# An antibody against EHMT1, swap by swap

A glutamine on one of the target's helices sits where the heavy and light chains of this antibody meet, within reach of loops from both. The target is the histone-lysine N-methyltransferase EHMT1 from Portunus trituberculatus, or possibly one domain of it.

Target: MESSHPGNADELTGAMMKEKVTEELIIAVREGDEACMMLALTKDARPEVTVSNNAGKSECLVCIAATEGHDHLLPHLLQAGLSIEGGGTTDRTPLMLAAEKGHTLTVKALLTLGANSLKTDSGGKTVVVVTLVSRGYYR

Starting antibody Fv: VH: EVQLLESGGGLVRPGGSLRLSCAASEFTFSDYRMVWVRQAPGKGLEWVSAIRSDGSTTYYADSVKSRFTISRDNSKNTLYLQMNSLRAEDTAVYYCARPIKYNSGTLELWGRGTLVTVSS VL: QSVLTQPPSVSAAPGQKVAVSCSGSSSIIELMPISWYQQLPGTAPKLLIYDNNKRPSGIPDRFSGSKSGTSATLGITGLQTGDEADYYCGTLDPINRATVFGGGTRLTVL

The predicted pose of the binder on its target:
């Protein structure tokens, strides 16, 4: 066992730190903490990470920010390379998620940043239909 | 010291082709999205094309779409721009640029540029 | 067309201060962070300011950035003849995933 051993201390320490700062990024995005989010990104956190939701689907950080109503995070997440239309295995767009939760300023920010209000979920429903169903006006 | 060095510029007739290269050194090239920006003589900066760090996705300005192809070879730390069907309007200094990691809209490192002249 | 508009030129005397403006549609410049680039004659551009008001290492603090509403501003104090250059603002176009540049501002130090 010598210098060619995989997982030498520097590489393993780097991988563990990247995973740790990526968890810090997820927490910062959930809490709407812009300073902590930017710090985690500067420390090389992985912005493309996805997180499981209660339905067993995965959601990207833009989806999480939209669900929680943290519109102030959106420009930085887009700069980090994330899509305004979201990601992961969820069939809901960030626009749908913000609208379902009634986050009016986040809906406005998403539309201003180019979110497509005509996109449909897996059931063919647009953001208008998704919002009306969630508020009990349609099924 | 981190560097980007463009090459492959020159004089070419309208309708011709040219391939630009950008050699990267002293940083982990495969970690970064890469960008081409051009500047016509006496004019401003114009974004041309970008490619993801793994090469999986490419983006083009409308003015060059279908005529230019961006590519990369991460094993050689080299970015490429294949330019076909060249027009006089493509005459410019072409820069390769590296964005800030995780800030794809901000171009932190620039090469010195290579001149492409399209003239009959 | 560029969504970012800059005056074509500004001038000031050595030792003075100057501001270079960058304006655009309310949707992009209001929400997206702005960067600034300096291009000295005959050279490649260099990043001066990112995230509206942050300086990369090696950029002196007499260069500053700010953004208010639909307008961003590059401030330069203690002007030196070596500051004579073209200055560009830039931002991410989140729809097209492209860097968008302003038209550039020529600074003359008289």
């Amino acid at each position: 066992m010598e210098s060619s051993h995989p997982g030498n201390a520097d590489e393993l320490t780097g991988a563990m730190m990247k995973e740790k700062v990526t968890e810090e990024l997820i927490i910062a995005v959930r809490e709407g903490d812009e300073a902590c989010m930017m710090l985690a990104l500067t420390k090389d956190a992985r912005p493309e990470v996805t997180v499981s939701n209660n339905a067993g689907k995965s959601e990207c950080l833009v989806c999480i920010a939209a669900t929680e109503g943290h519109d102030h995070l959106l420009p930085h997440l887009l700069q980090a390379g994330l899509s305004i239309e979201g990601g992961g295995t969820t069939d809901r767009t960030p626009l749908m998620l913000a609208a379902e939760k009634g986050h009016t300023l986040t809906v406005k920010a998403l539309l201003t940043l180019g979110a497509n209000s005509l996109k449909t979920d897996s059931g063919g429903k647009t953001v208008v239909v998704v919002t009306l169903v969630s508020r009990g006006y349609y099924r | 010291e981190v560097q980007l060095l463009e090459s492959g510029g020159g004089l070419v007739r309208p309708g011709g082709s040219l391939r630009l290269s950008c050699a990267a050194s002293e940083f982990t090239f495969s970690d970064y999205r890469m960008v081409w920006v051009r500047q016509a003589p006496g004019k401003g900066l114009e974004w041309v094309s970008a490619i993801r760090s793994d090469g999986s996705t490419t983006y083009y300005a409308d003015s060059v779409k279908s005529r230019f192809t961006i590519s990369r070879d991460n094993s050689k730390n080299t970015l490429y721009l294949q330019m076909n069907s060249l027009r006089a309007e493509d005459t410019a200094v072409y820069y390769c640029a590296r964005p800030i990691k995780y800030n794809s809209g901000t171009l932190e490192l620039w090469g010195r540029g290579t001149l492409v002249t399209v003239s009959s | 067309q560029s969504v970012l508009t800059q005056p074509p030129s500004v001038s000031a005397a050595p030792g003075q201060k100057v501001a270079v403006s960058c304006s655009g549609s309310s949707s992009i410049i209001e929400l997206m962070p702005i960067s600034w680039y300096q291009q000295l004659p005959g050279t490649a551009p260099k990043l001066l300011i990112y995230d509206n008001n942050k300086r990369p290492s090696g950029i002196p603090d007499r260069f500053s950035g700010s953004k208010s509403g639909t307008s961003a501003t590059l401030g330069i104090t203690g002007l030196q003849t070596g500051d004579e250059a073209d200055y560009y603002c830039g931002t991410l176009d989140p729809i097209n995933r492209a860097t968008v540049f302003g038209g550039g501002t020529r600074l003359t130090v008289l």

All structures here are computed, and every verdict on binding rests on a predicted interface score rather than a measurement. Antibody residues are marked heavy or light and numbered sequentially along each chain; unmarked residues belong to the target.

That glutamine is Q79. At the start, heavy N103 and heavy S104 in CDR-H3 hydrogen-bond to it, while light P33 and light L92 lie against it. The light chain also covers a largely nonpolar patch formed by P75, L78, T112 and L113, and heavy K101 makes a salt bridge with D44. Each mutant is built on the best design so far and compared with it.

## Heavy T106L + light M32F + light P94A

This mutant scores far below the start, and the model cannot place it reliably. Light M32 in CDR-L1 originally rests on P75 and L113, light P94 in CDR-L3 on L78, and heavy T106 has no consistent contact. A stiffer ring and a lost proline could both disturb the nonpolar fit, but their effects cannot be separated.

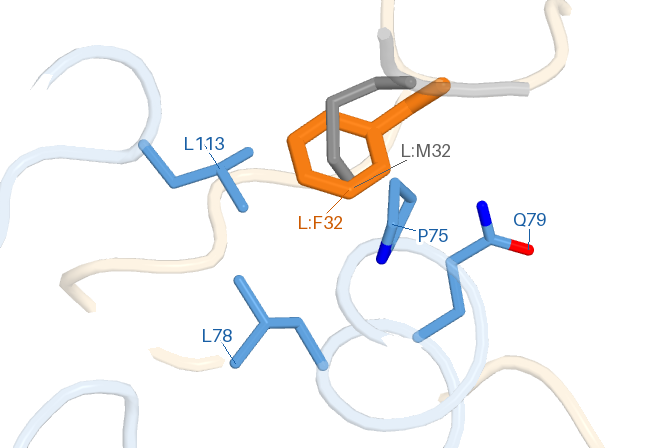
Light M32F near P75, L78, Q79 and L113, with the old side chain gray, the new one orange and target residues blue. Here and below, any dashes link polar atoms that lie close in one sampled model; the description keeps to bonds found in a majority of the models.

## Heavy Y102Q + light D51Q

The pair lands far below the start, again without a dependable pose. Heavy Y102 only grazes L41, Q79 and A80, and light D51 in CDR-L2 only brushes Q79. Such faint contacts do not explain the drop.

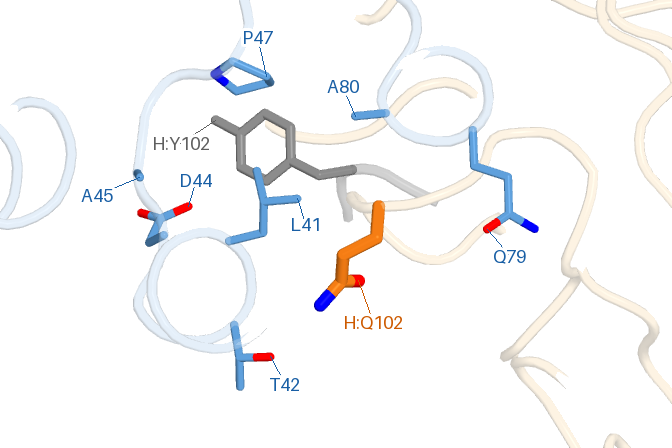
Heavy Y102Q, laid onto the earlier design's pose, near L41, D44, Q79 and A80.

## Heavy Y102L + light L31K + light R97K

These three swaps score far below the start and leave the binding mode uncertain. Heavy 102 loses its ring, and a charge replaces the light L31 that sat on T112 and L113. Lysine may also struggle to reproduce the hydrogen bonds from light R97 to the backbone of L78 and G81.

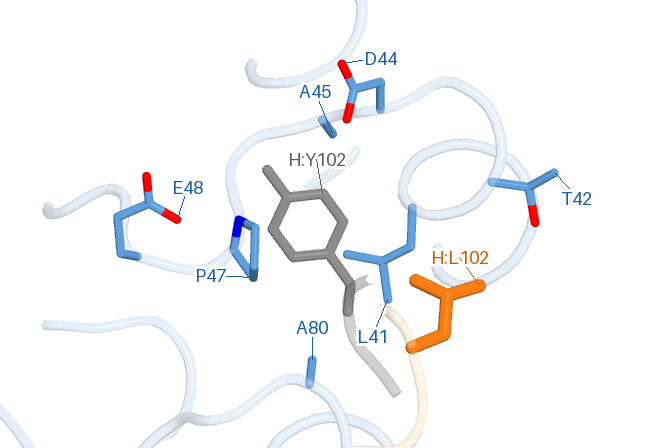
Heavy Y102L near L41, D44, P47 and A80.

## Heavy N103Q + light I95F

The result is far below the start, with no trustworthy pose. Lengthening heavy N103 may misalign its hydrogen bond to Q79, while phenylalanine may be too bulky where light I95 meets G114.

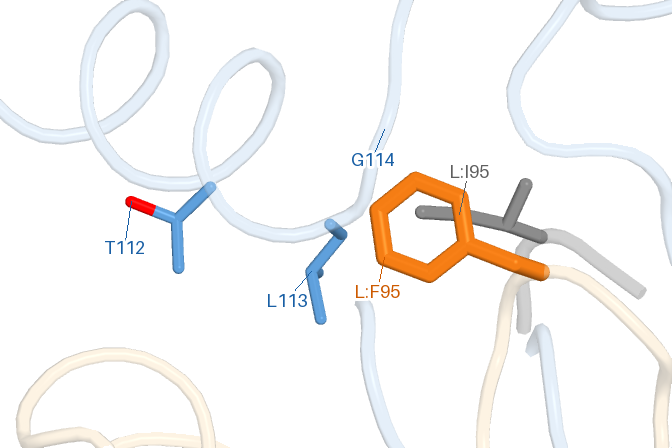
Light I95F beside T112, L113 and G114.

## Heavy Y102F + light L31Y + light I95P

This mutant scores above the start and becomes the best design so far, carrying all three swaps forward. Heavy F102 settles against L41, P47 and A80, where tyrosine made only glancing contacts. Light Y31 keeps T112 and L113 and adds A109, light P95 stays on G114, and light M32 now reaches Q79. Broader nonpolar packing plausibly helps, though no single swap can take the credit.

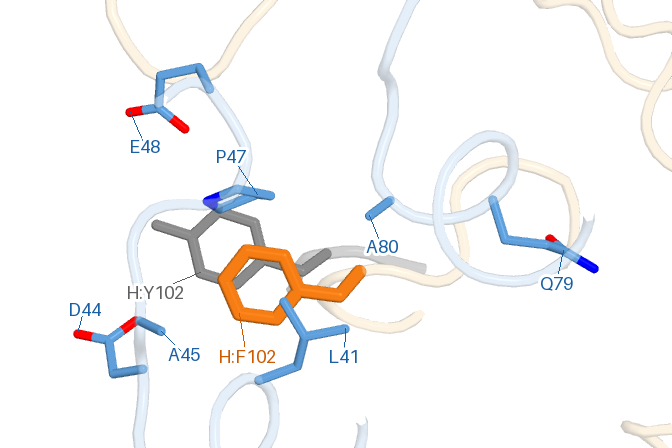
Heavy Y102F near L41, P47, Q79 and A80.

## Light P33D

On its own, this swap scores above the best design so far and is kept. Proline could only lean on Q79. Aspartate keeps that contact and adds hydrogen bonds through both its side chain and its backbone, which now has the NH that proline lacks. These bonds seem to outweigh two losses: the hydrogen bond from heavy N103 to Q79, and the contact of heavy F102 with L41.

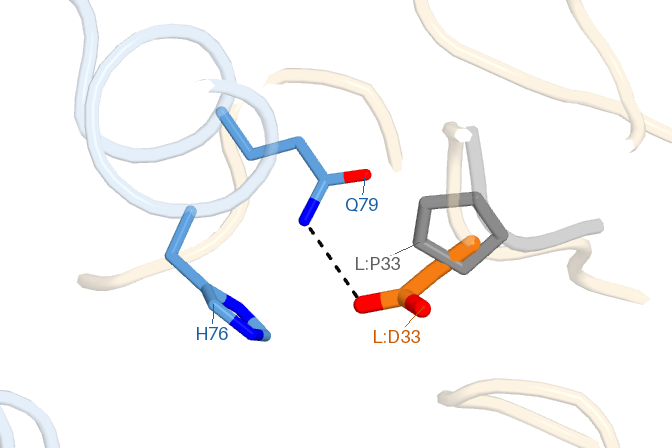
Light P33D beside H76 and Q79.

## Heavy F102Y + light S27G

Together these score above the best design so far, and both are carried forward. Heavy 102, which by now lies against M38, stays there as tyrosine. Light 27 skims T112 as either serine or glycine. The contacts leave the gain unexplained.

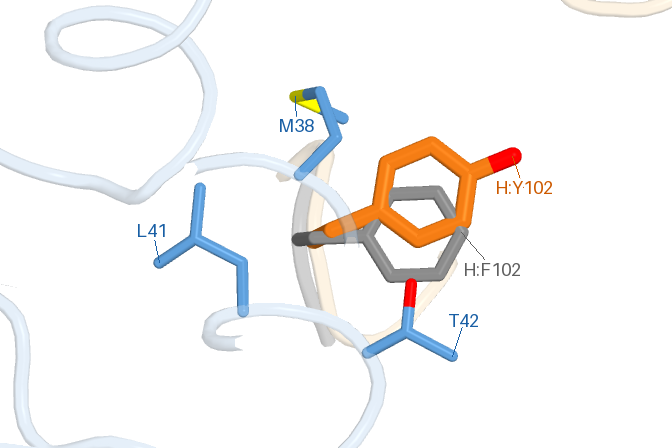
Heavy F102Y near M38, L41 and T42.

## Light Y31R + light M32F

The mutant falls far below the best design so far. Arginine at light 31 holds T112 and L113 but gives up A109. Light F32 adds L78 to the P75, Q79 and L113 that methionine covers, yet light P95 leaves G114, suggesting a shifted fit. Salt bridges appear from heavy D31 to K18 and from heavy K101 to D44, without rescuing the design.

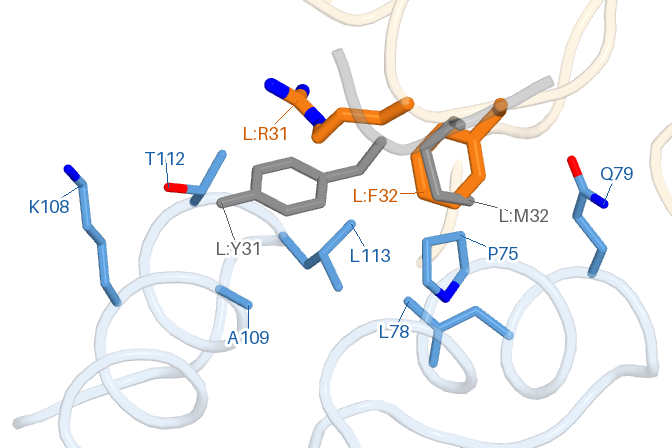
Light M32F + light Y31R against P75, L78, Q79, A109, T112 and L113.

## Light I28P + light M32W

This pair scores far below the best design so far. Light 28 loses a faint contact with L113, and light W32 gains L78. Meanwhile, light Y31 loses A109, light P94 loses L78 and light P95 loses G114. The large ring may crowd out its neighbors, although the new proline could also reshape CDR-L1.

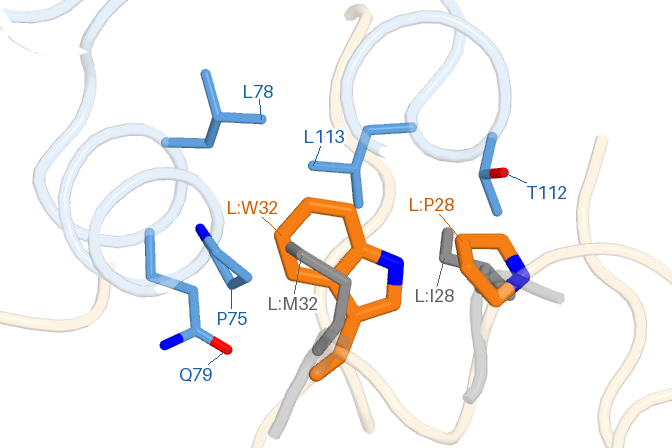
Light M32W + light I28P near P75, L78, Q79, T112 and L113.

## Heavy D31S

The swap scores about level with the best design so far and is not kept. Heavy D31 in CDR-H1 sits close to the equally negative D44, whereas serine is neutral and hardly touches it. Any repulsion there appears to cost little.

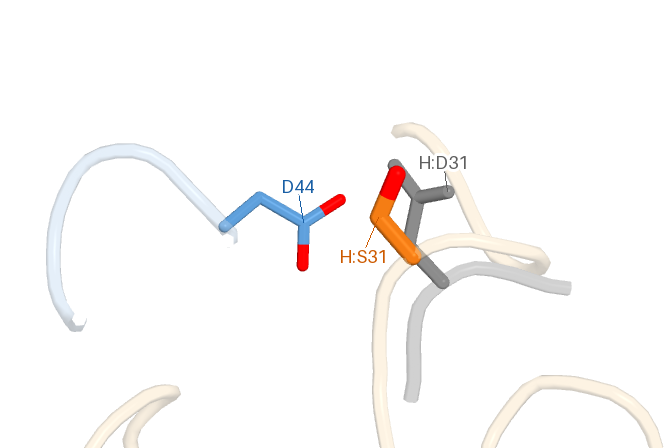
Heavy D31S beside D44.

## Heavy R52G

The score is essentially unchanged, so the arginine stays. Heavy R52 in CDR-H2 only brushes E48 and G81, and glycine makes no lasting contact, while light R97 picks up a hydrogen bond to S83. This side chain looks peripheral.

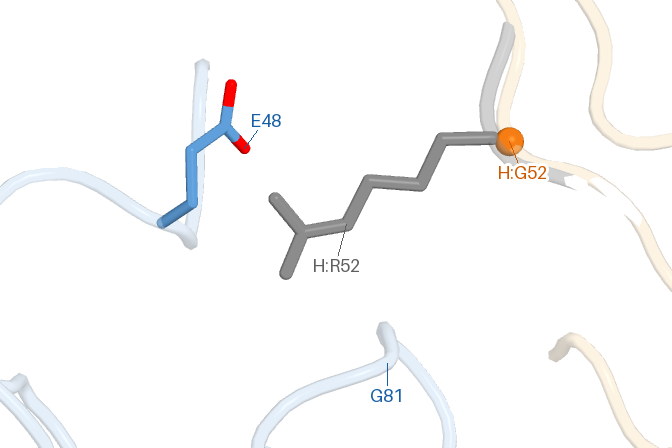
Heavy R52G near E48 and G81.

## Light I28A + light L92P + light R97I

The trio comes in below the best design so far. Light A28 now rests on L113, but proline at light 92 keeps only Q79 of leucine's L78 and Q79. Light 97 moves from S83 to G81 as isoleucine. With light M32 also off L113 and light P95 off G114, the light chain's fit seems loosened.

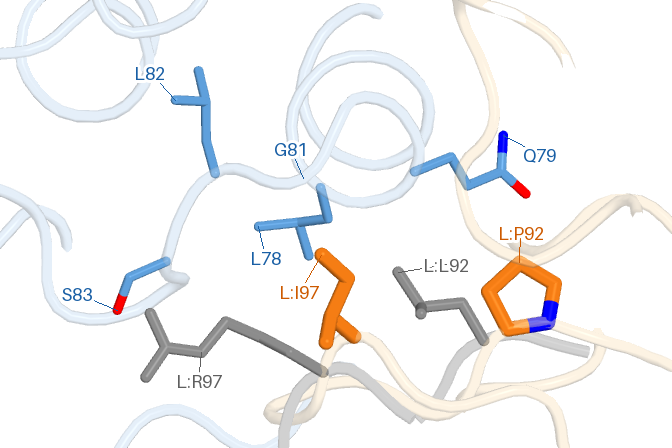
Light R97I + light L92P near L78, Q79, G81 and S83.

## Light L92S + light R97L

This mutant also scores below the best design so far. Small, polar light S92 loses L78 and scarcely reaches Q79. Light L97 trades S83 for G81, and light P95 again leaves G114. New bonds from heavy R52 to the G81 backbone and from heavy K101 to D44 apparently cannot make up for the thinner packing.

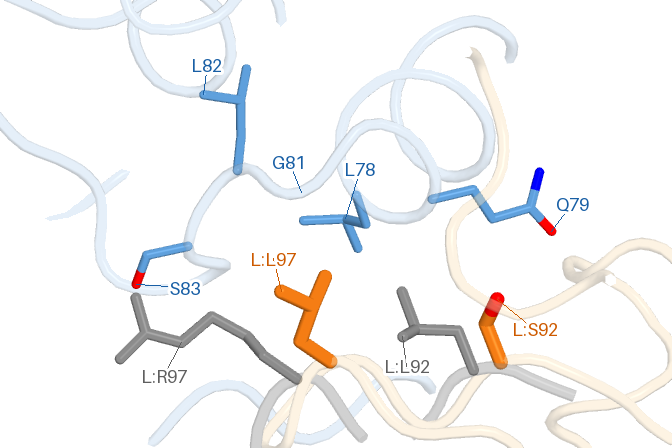
Light R97L + light L92S near L78, Q79, G81 and S83.

## Heavy N103K + light Y31V + light P95L

The combination drops far below the best design so far. Light V31 still meets A109, T112 and L113, so the other swaps draw more suspicion. Heavy K103 exchanges firm contact with Q79 for faint ones with M38, H76 and Q79, and light L95 only skims I84, L113 and G114. Heavy Y102 moves from M38 toward D44 and P47. Two hydrogen bonds disappear: light D33's backbone to Q79, and heavy R33 to the A80 backbone.

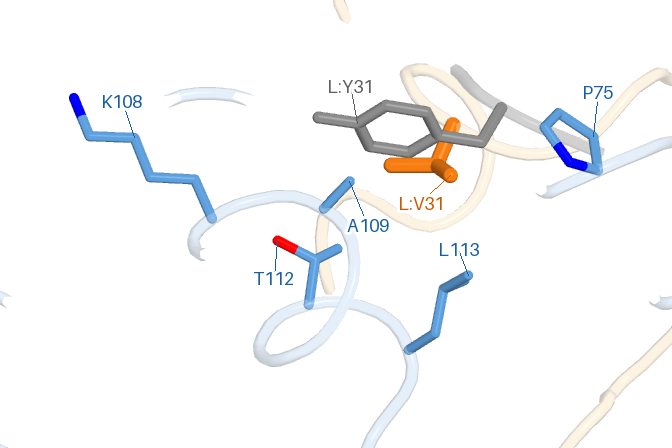
Light Y31V near P75, A109, T112 and L113.

## Light Y31L + light D33P

Restoring these two starting residues scores far below the best design so far. Leucine touches the same three target residues as tyrosine, but proline forfeits both hydrogen bonds to Q79. Heavy N103 regains its own bond to Q79, while heavy R33 lets go of A80. Since light P33D helped alone, its reversal is the likelier cause.

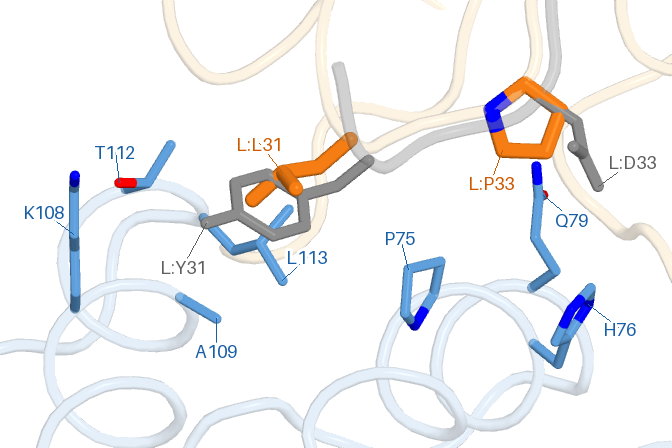
Light Y31L + light D33P near Q79, A109, T112 and L113.

## Heavy N103T

This single swap scores far below the best design so far. Asparagine lies against Q79, whereas the shorter, branched threonine just grazes Q79 and A80. The effect crosses chains: light D33 loses both hydrogen bonds to Q79, and heavy Y102 slides from M38 to L41. Heavy N103 probably helps hold Q79 in position for the light chain.

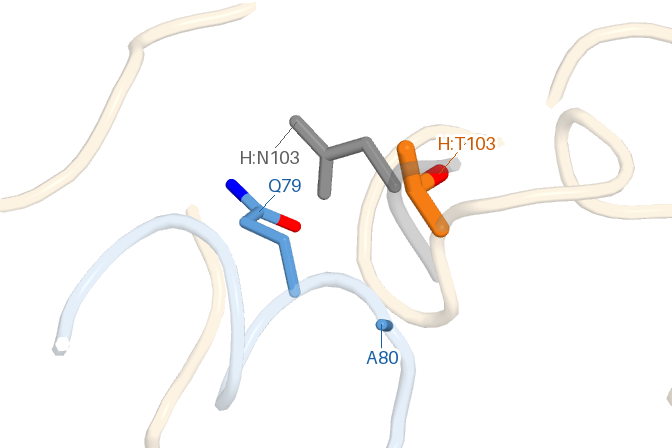
Heavy N103T beside Q79 and A80.

## The best design

The best design overall comes from heavy F102Y + light S27G. It scores far above the start and has a confidently predicted interface. Its net changes are light S27G + light L31Y + light P33D + light I95P, with heavy 102 back at its original tyrosine.

Final sequence: VH: EVQLLESGGGLVRPGGSLRLSCAASEFTFSDYRMVWVRQAPGKGLEWVSAIRSDGSTTYYADSVKSRFTISRDNSKNTLYLQMNSLRAEDTAVYYCARPIKYNSGTLELWGRGTLVTVSS VL: QSVLTQPPSVSAAPGQKVAVSCSGSSGIIEYMDISWYQQLPGTAPKLLIYDNNKRPSGIPDRFSGSKSGTSATLGITGLQTGDEADYYCGTLDPPNRATVFGGGTRLTVL

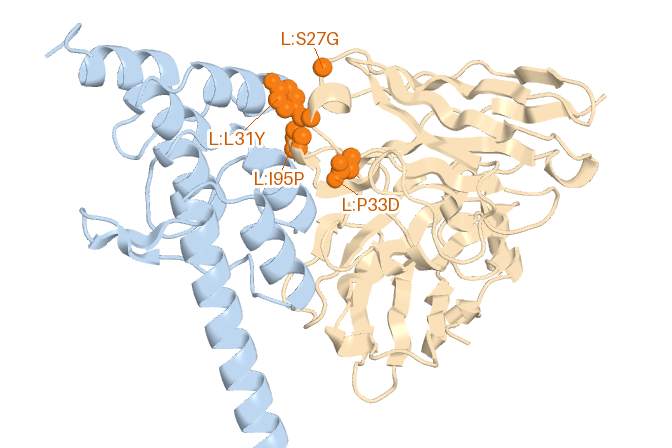
The final complex, with the target pale blue, the antibody pale orange and side chains that differ from the start as orange spheres.

## What this target wants

Above all, the predictions favor surrounding Q79 from both chains. That means aspartate at light 33 for hydrogen bonds, asparagine at heavy 103 for a close fit, and heavy S104 bonding to the Q79 backbone. Heavy R33 adds a bond to the backbone of neighboring A80.

On the nonpolar patch, they favor tyrosine at light 31 over A109, T112 and L113, flexible methionine at light 32, and leucine at light 92 against L78. Prolines at light 94 and light 95 extend the coverage to I84 and G114. The favored designs also keep arginine at light 97, and an aromatic ring at heavy 102, which ends up on M38.

The clearest things to avoid are proline at light 33 and threonine at heavy 103. Rings at light 32, positive charges at light 31 and smaller residues at light 92 appear only in lower-scoring mutants, though always alongside other swaps. Charges around the rim seem to offer little: removing heavy D31 or heavy R52 barely matters, and the best design does without a salt bridge to D44.